Mutations in a nanobody directed against Aliiruegeria PqqD

An aspartate, wedged between the end of a strand and the start of a helix, marked the site studied here on coenzyme PQQ synthesis protein D (PqqD) from Aliiruegeria. The binder was a 125-residue nanobody. All structures and effects on binding were computed, and none was tested by experiment.

Target sequence: MNATYATTDGVLESKLGDETVLLDMESGQYFGLDPVGSFVWHGLKDGKAPAEIIARLSEEFTDVPDSARADVVTFLRELAEKKLISPNA

Starting nanobody: QVQLQESGGGLVQAGGSLRLSCAASGRTDRIIAMGWFRQAPGKEREFVATIYLYISRTYYTDSVKGRFTISRDNAKNTVYLQMNSLKPDDTAVYYCAARFSFIYDIQRPEDYYYWGQGTQVTVSS

The predicted pose of the binder on its target:
């Protein structure tokens, strides 16, 4: 949770309201990130560790559930499996 | 495993109202968002409205803004779609959908949702 991540080069992003659209130029796949996913993604781009991003969820959103840490961990795993992020070391 | 049960569909005259319900059962503790899609005959399934359970926010497709309202009852794991000022173009099968992830494939959104069976809404002129 203290490690940081880099977003993968060649992934283009644009905003659609509170959501983010990602285009992986190598695969041609389009992904949607909902508002929470978008917040986490941009926290990673700003160089924040996951623990800091999770701590800020309640400042940004209402009704954040007790499962938030587990949900973010699952999301990070999904992003890494899709090669959208990698750990910085 | 989540199960979604829609109710409230039916036949209504143009200008009328209906309220759809969707009850979620099974593994409901990790649902990130619930919403409604619809499919008219000969058309692809289209997004109507969503409510993000994580953040209590709602989103609507443009053609229903100001006429439809999505809401939730957390105690009953139920979301509702209040449909007012109905038009014949609103005729479709309405599907409840639930998503457990913050990420989805825009080109294949059906792969990222669990779906209900659908309820028919018919708006006569």
């Amino acid at each position: 949770m203290n490690a940081t991540y880099a977003t993968t080069d060649g992934v283009l992003e644009s905003k659609l309201g509170d959501e983010t659209v990602l285009l992986d130029m190598e695969s041609g796949q389009y992904f949607g990130l909902d508002p929470v996913g978008s917040f986490v993604w941009h926290g990673l781009k700003d160089g924040k560790a996951p623990a800091e991003i999770i701590a800020r969820l309640s400042e940004e959103f209402t009704d954040v559930p007790d499962s938030a840490r587990a949900d973010v961990v699952t999301f990070l795993r999904e992003l890494a499996e899709k090669k959208l992020i990698s750990p910085n070391a | 495993q989540v199960q979604l049960q829609e109710s409230g569909g039916g036949l209504v005259q143009a200008g009328g109202s209906l309220r759809l319900s969707c009850a979620a059962s099974g593994r409901t503790d990790r649902i990130i968002a619930m919403g409604w899609f619809r499919q008219a005959p000969g058309k692809e399934r289209e997004f109507v409205a969503t409510i993000y359970l994580y953040i209590s926010r709602t989103y609507y497709t443009d053609s229903v803004k100001g006429r439809f309202t999505i809401s939730r009852d957390n105690a009953k794991n139920t979301v509702y779609l209040q449909m007012n000022s109905l038009k014949p173009d609103d005729t479709a099968v309405y599907y409840c959908a639930a998503r457990f992830s913050f990420i989805y494939d825009i080109q294949r959104p059906e792969d990222y949702y669990y779906w209900g069976q659908g309820t028919q809404v018919t708006v006569s002129s």

Numbering runs sequentially along each chain, without an antibody scheme. The aspartate, target Asp34, faced the nanobody's CDR2 and CDR3 loops, while CDR1 reached a helix carrying target Asp71. Each step mutated the best nanobody so far, the incumbent, and was compared with it.

Step 1. The mutations were p.Tyr52Asn/p.Arg57Lys/p.Ile106Val/p.Gln107Arg. In CDR2, Tyr52 had hydrogen-bonded to target Glu19 and lain against Asp34 and Pro35, and Arg57 had paired with target Asp18. In CDR3, Ile106 had touched target Val21 and the Tyr30–Gly32 strand, and Gln107 target Tyr30. The model predicted improved binding, and this variant became the incumbent. Asn52 hydrogen-bonded to target Asp34, Lys57 kept the salt bridge, Val106 kept a backbone bond to target Tyr30, and Arg107 rested on that tyrosine. Binder Arg30 also gained hydrogen bonds to target Ala70 and Thr74. No mutation could be credited individually.

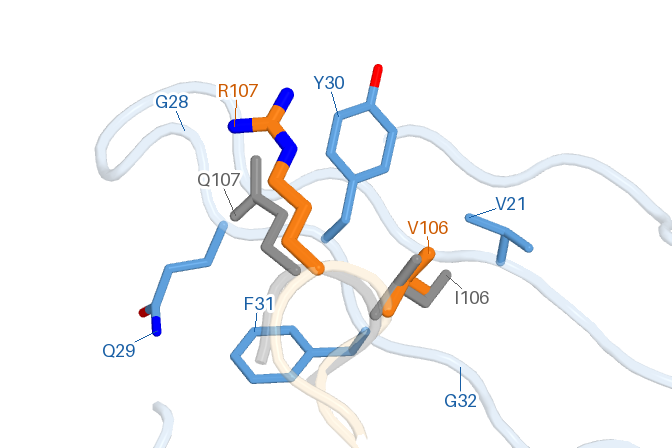
The p.Ile106Val/p.Gln107Arg sites near target Val21, Tyr30 and Phe31, with old side chains gray, new ones orange and target residues blue. Each close-up shows one of several predicted models, with close polar atoms joined by dashes; the discussion ignores those that don't recur across predictions.

Step 2. Mutation p.Tyr104Gly replaced a CDR3 tyrosine that had hydrogen-bonded to target Glu19 and met target Gly32 through both close contact and a backbone bond. The variant was predicted to associate less readily than the incumbent. Only the backbone bond survived. Losing the side chain's contacts probably explained this, perhaps along with glycine's flexibility.

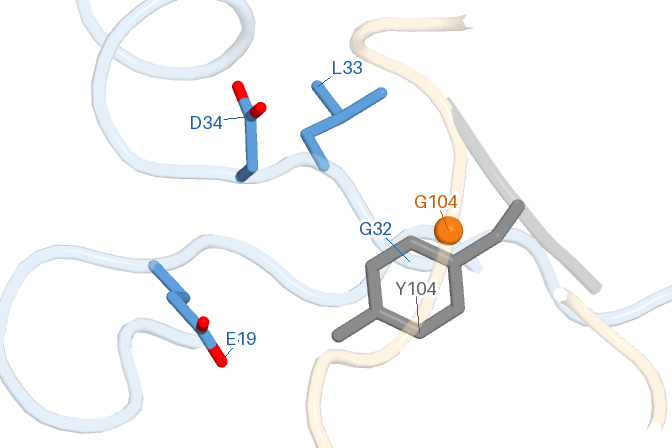
The p.Tyr104Gly site with target Glu19, Gly32 and Asp34.

Step 3. Before p.Arg30Gln/p.Ile32Asn/p.Ser101Pro/p.Tyr104Phe, Arg30 had formed a salt bridge with target Asp71 and hydrogen bonds to Ala70 and Thr74. Ile32 and Ser101 had only grazed the target, and Tyr104 had bound target Glu19 and Gly32. The modelled interaction was greatly weakened. No reliable complex emerged, so the cause was unresolved, although the removal of Arg30's charge and Tyr104's hydroxyl were both candidates.

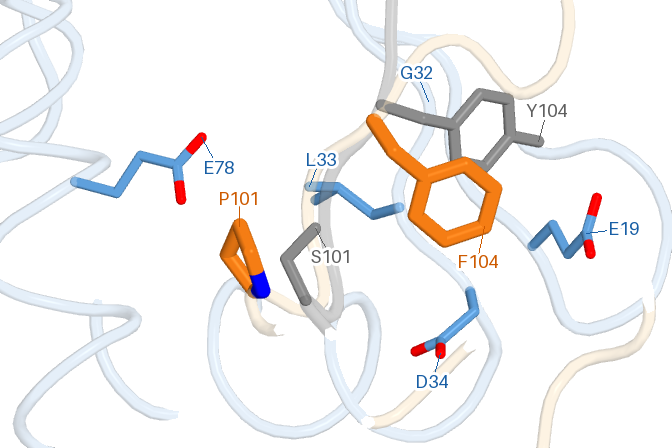
The p.Ser101Pro/p.Tyr104Phe sites with target Glu19, Asp34 and Glu78.

Step 4. Mutation p.Ile55Gln altered a CDR2 residue that had lain against target Pro35 and Phe61. Predicted binding was essentially unaltered, and the incumbent was retained. Gln55 still met target Phe61 but not Pro35, and binder Asn52 lost its bond to target Asp34. The position apparently tolerated a polar side chain long enough to reach the aromatic ring.

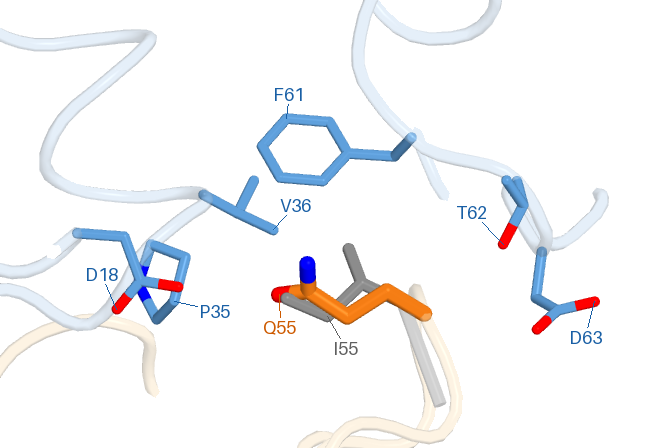
The p.Ile55Gln site with target Pro35, Val36 and Phe61.

Step 5. In p.Ile32Val/p.Ile103Ser, Ile32 of CDR1 had made only glancing contact, whereas Ile103 of CDR3 had nestled among target Phe31, Leu33, Phe75, Glu78 and Lys82. The variant was expected to associate far less readily, and it could not be placed dependably on the target. A small, polar serine would fill that largely hydrophobic pocket poorly, making it the likelier cause, though it was not tested alone.

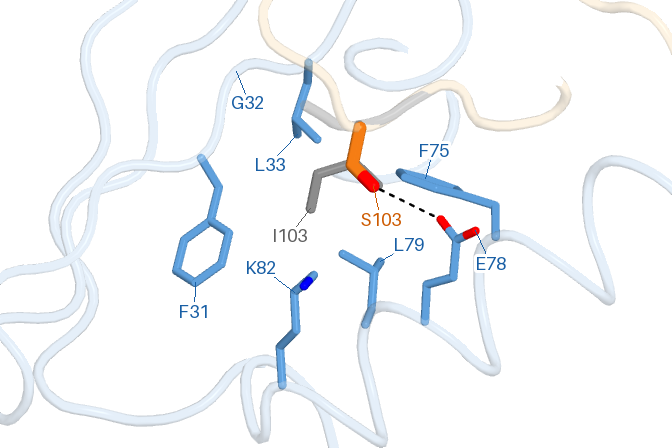
The p.Ile103Ser site with target Phe31, Leu33 and Phe75.

Step 6. Mutation p.Tyr54Ile replaced a CDR2 tyrosine that had touched target Val36, Val64, Pro65 and Ala68 and hydrogen-bonded to Asp71 and the Asp63 backbone. The computed interaction was strengthened, and the variant became the incumbent. Ile54 touched only target Val36 and Pro65, while binder Ile32, Ile55 and Tyr59 newly reached target Asp71, Val36 and Pro35, respectively. A compact hydrophobic residue may have let its neighbours settle better, despite making fewer contacts itself.

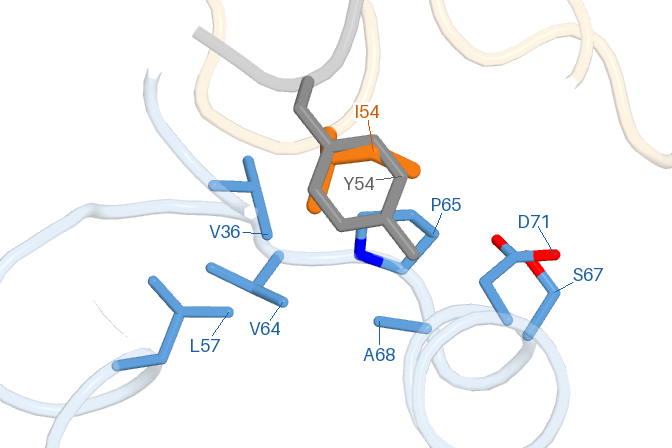
The p.Tyr54Ile site with target Val36, Pro65 and Asp71.

Step 7. The pair p.Arg30Pro/p.Asn52Tyr replaced the arginine that had engaged target Ala70, Asp71 and Thr74 and the asparagine that had bonded to target Asp34. The model indicated severely impaired binding. Pro30 merely leaned on target Asp71, and Tyr52 resumed its original contacts with target Glu19, Asp34 and Pro35. The lost salt bridge was a plausible cause, but the reversion at position 52 may have contributed.

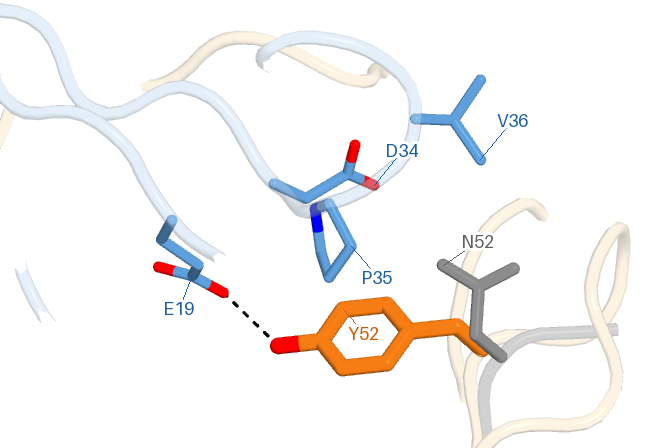
The p.Asn52Tyr site with target Glu19, Asp34 and Pro35.

Step 8. Before p.Ile54Ser/p.Ile55Ala/p.Ser56Gly/p.Arg107Asp, the isoleucines had together covered target Val36, Phe61 and Pro65. Ser56 had skimmed target Thr62, and Arg107 had bonded to the target Gly28 backbone. Association was predicted to be much poorer. Ala55 still touched target Phe61, but Ser54 and Asp107 made only faint contact and Gly56 none that persisted. Stripping hydrophobic surface from CDR2 probably hurt, as might adding negative charge against an acidic target.

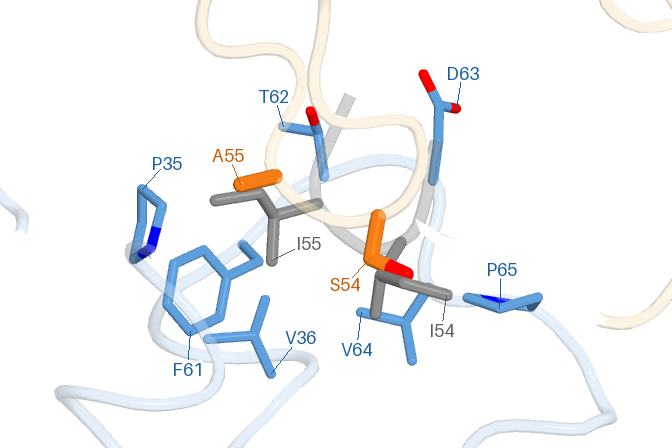
The p.Ile54Ser/p.Ile55Ala sites with target Val36, Phe61 and Pro65.

Step 9. In p.Ser56Asn/p.Lys57Asp/p.Arg99His/p.Val106Met, Ser56 had been peripheral, Lys57 and Arg99 had formed salt bridges with target Asp18 and Asp34, and Val106 had adjoined target Tyr30 and Phe31. The predicted interaction was greatly weakened, with no credible binding arrangement. Aspartate would be expected to repel target Asp18, and a mostly neutral histidine to pair poorly with target Asp34, but these effects could not be separated.

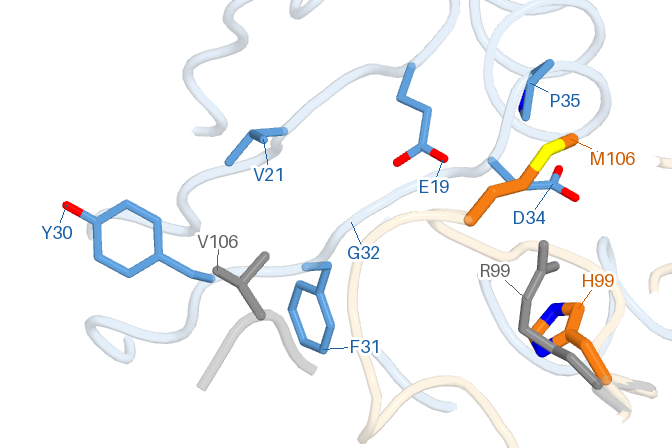
The p.Arg99His/p.Val106Met sites, laid onto the earlier design's pose, with target Tyr30, Phe31 and Asp34.

Step 10. Mutation p.Phe102Asn replaced a CDR3 ring that had contacted target Asp34, Val36, Gly37, Asp71, Val72 and Phe75, its backbone bonding to that of Asp34. Modelled binding was severely impaired. Asn102 kept the backbone bond, added another hydrogen bond to target Asp34 and still touched Phe75, but lost the rest of the pocket. The extra polar bond apparently could not replace hydrophobic burial.

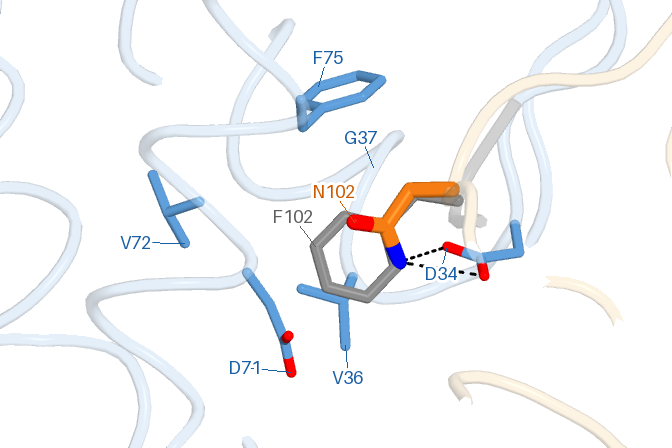
The p.Phe102Asn site with target Asp34, Val36 and Phe75.

Step 11. Before p.Ile32Leu/p.Tyr59Trp/p.Phe102Lys/p.Tyr104His, Ile32 had touched target Asp71, Tyr59 target Asp18 and Pro35, and Tyr104 target Glu19 and Gly32. Phe102 had filled the pocket between target Val36 and Phe75. The variant was predicted to associate far less readily, and its position on the target was uncertain. Burying a lysine in that pocket would be costly, although replacing either hydrogen-bonding tyrosine could also have mattered.

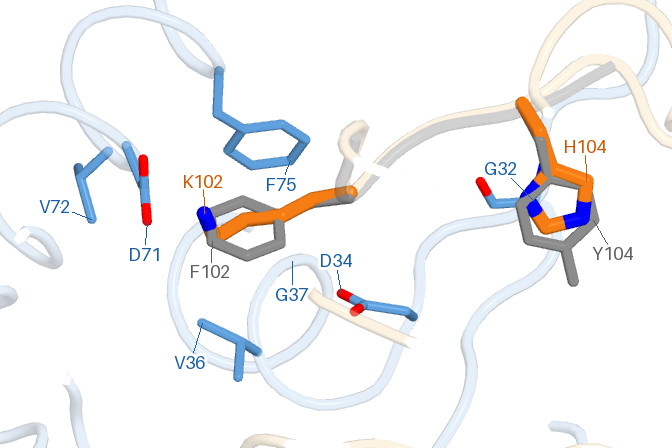
The p.Phe102Lys/p.Tyr104His sites with target Gly32, Val36 and Phe75.

Step 12. The CDR1 pair p.Asp29His/p.Arg30Trp replaced an aspartate that had brushed target Ser67 and the arginine that had engaged target Ala70, Asp71 and Thr74. The computed interaction was greatly weakened. His29 remained marginal, and Trp30 scarcely reached target Thr74. Loss of the Asp71 salt bridge was the likeliest reason, consistent with steps 3 and 7, though Arg30 was never mutated alone.

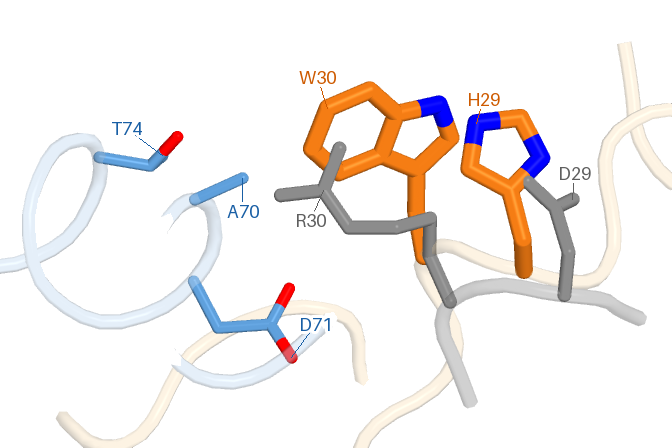
The p.Asp29His/p.Arg30Trp sites with target Ala70, Asp71 and Thr74.

Step 13. In p.Phe102Leu/p.Pro109Ile, Phe102 had occupied the pocket lined by target Val36, Gly37, Val72 and Phe75, while Pro109 had made no lasting contact. The model predicted improved binding, and the variant became the incumbent. Leu102 kept the backbone bond to target Asp34 and contacts with Val36, Gly37 and Phe75, but no longer reached Asp71 or Val72. Ile109 stayed clear of the target. The pocket thus seemed to need hydrophobic bulk but no aromatic ring. The contacts did not explain the gain, which could have come from either mutation.

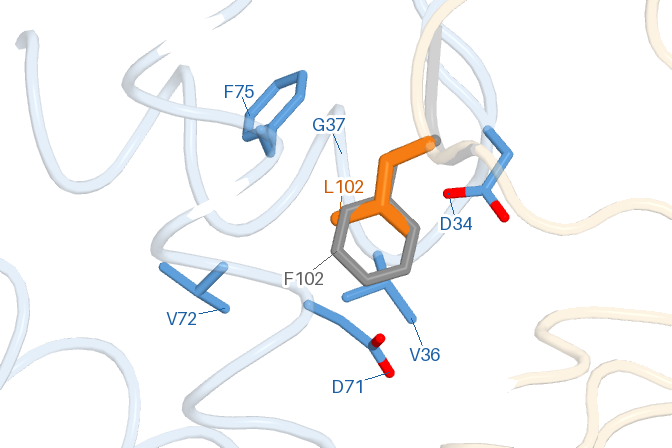
The p.Phe102Leu site with target Val36, Gly37 and Phe75.

Step 14. Mutation p.Arg107Lys altered the CDR3 residue that had rested on target Tyr30. The variant was expected to associate about as readily as the incumbent, which was retained. Lys107 made the same contact, suggesting that either long, basic side chain could lie along the ring.

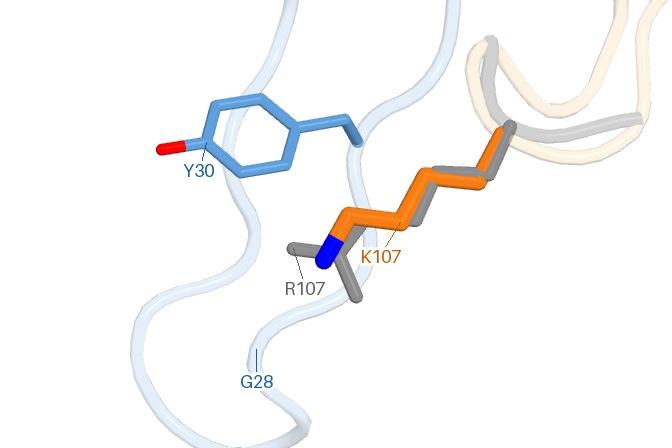
The p.Arg107Lys site with target Gly28 and Tyr30.

Step 15. Mutation p.Ser56His changed a CDR2 residue that had lacked any persistent target contact. The predicted interaction was preserved at about the same level, and the incumbent stood. His56 touched target Asp63 and hydrogen-bonded to its backbone. At the rim of the site, this bond perhaps did little more than replace one to water.

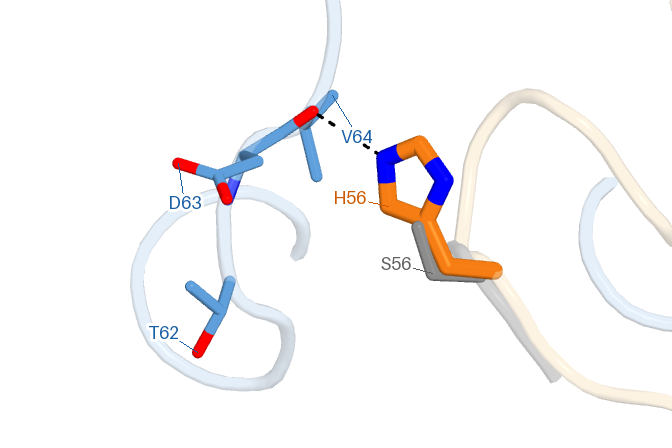
The p.Ser56His site with target Thr62, Asp63 and Val64.

Step 16. The reversions p.Ile54Tyr/p.Lys57Arg replaced residues that had touched target Val36 and paired with target Asp18, respectively. Computed binding was severely impaired. Tyr54 regained its broad contacts, including the bond to target Asp71, and Arg57 kept the salt bridge. However, binder Ile55 lost target Val36, and binder Tyr59 lost close contact with target Asp18 and Pro35. This largely mirrored step 6 and implicated the tyrosine, without excluding the arginine.

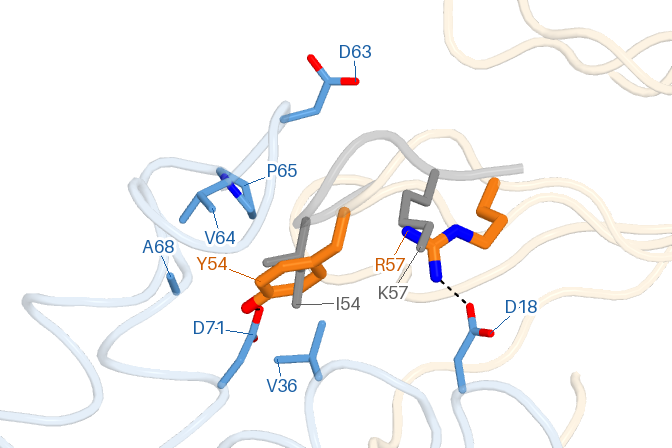
The p.Ile54Tyr/p.Lys57Arg sites with target Asp18, Val36 and Asp71.

The best design came from step 13 and carried p.Tyr52Asn/p.Tyr54Ile/p.Arg57Lys/p.Phe102Leu/p.Ile106Val/p.Gln107Arg/p.Pro109Ile. It was predicted to bind far better than the starting nanobody, through a confidently modelled interface.

Final nanobody: QVQLQESGGGLVQAGGSLRLSCAASGRTDRIIAMGWFRQAPGKEREFVATINLIISKTYYTDSVKGRFTISRDNAKNTVYLQMNSLKPDDTAVYYCAARFSLIYDVRRIEDYYYWGQGTQVTVSS

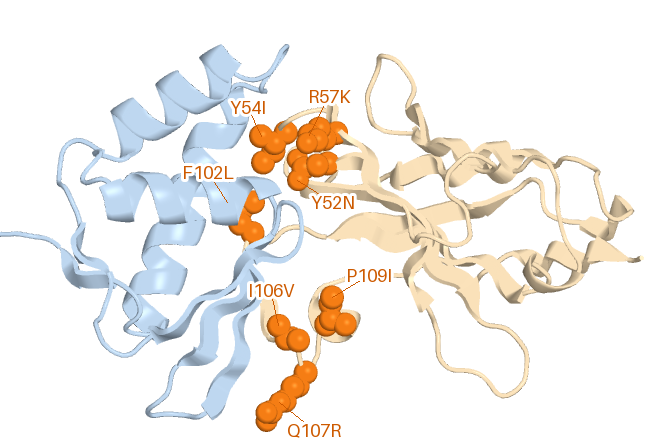
The whole final complex, with the target pale blue, the binder pale orange and side chains differing from the start as orange spheres.

Overall, the predictions favored a CDR3 whose backbone paired with target Tyr30, Gly32 and Asp34 and whose side chains filled the adjoining pockets. These called for a sizeable hydrophobic residue at binder position 102, against target Val36 and Phe75, and probably isoleucine at 103, against target Phe31 and Leu33. Binder Tyr104 supplied a hydrogen bond to target Glu19, and in CDR2 isoleucine was preferred to tyrosine at 54.

Around this core, the favored designs met target Asp71, Asp18 and Asp34 with binder Arg30, Lys57 and Arg99, and added hydrogen bonds from binder Asn52 and Tyr59, though none of these was tested singly. Binder positions 55, 56 and 107 tolerated glutamine, histidine and lysine, respectively. The predictions argued against polar residues in the CDR3 pockets, glycine at 104, wholesale trimming of CDR2 and removal of the basic partners of the target's aspartates.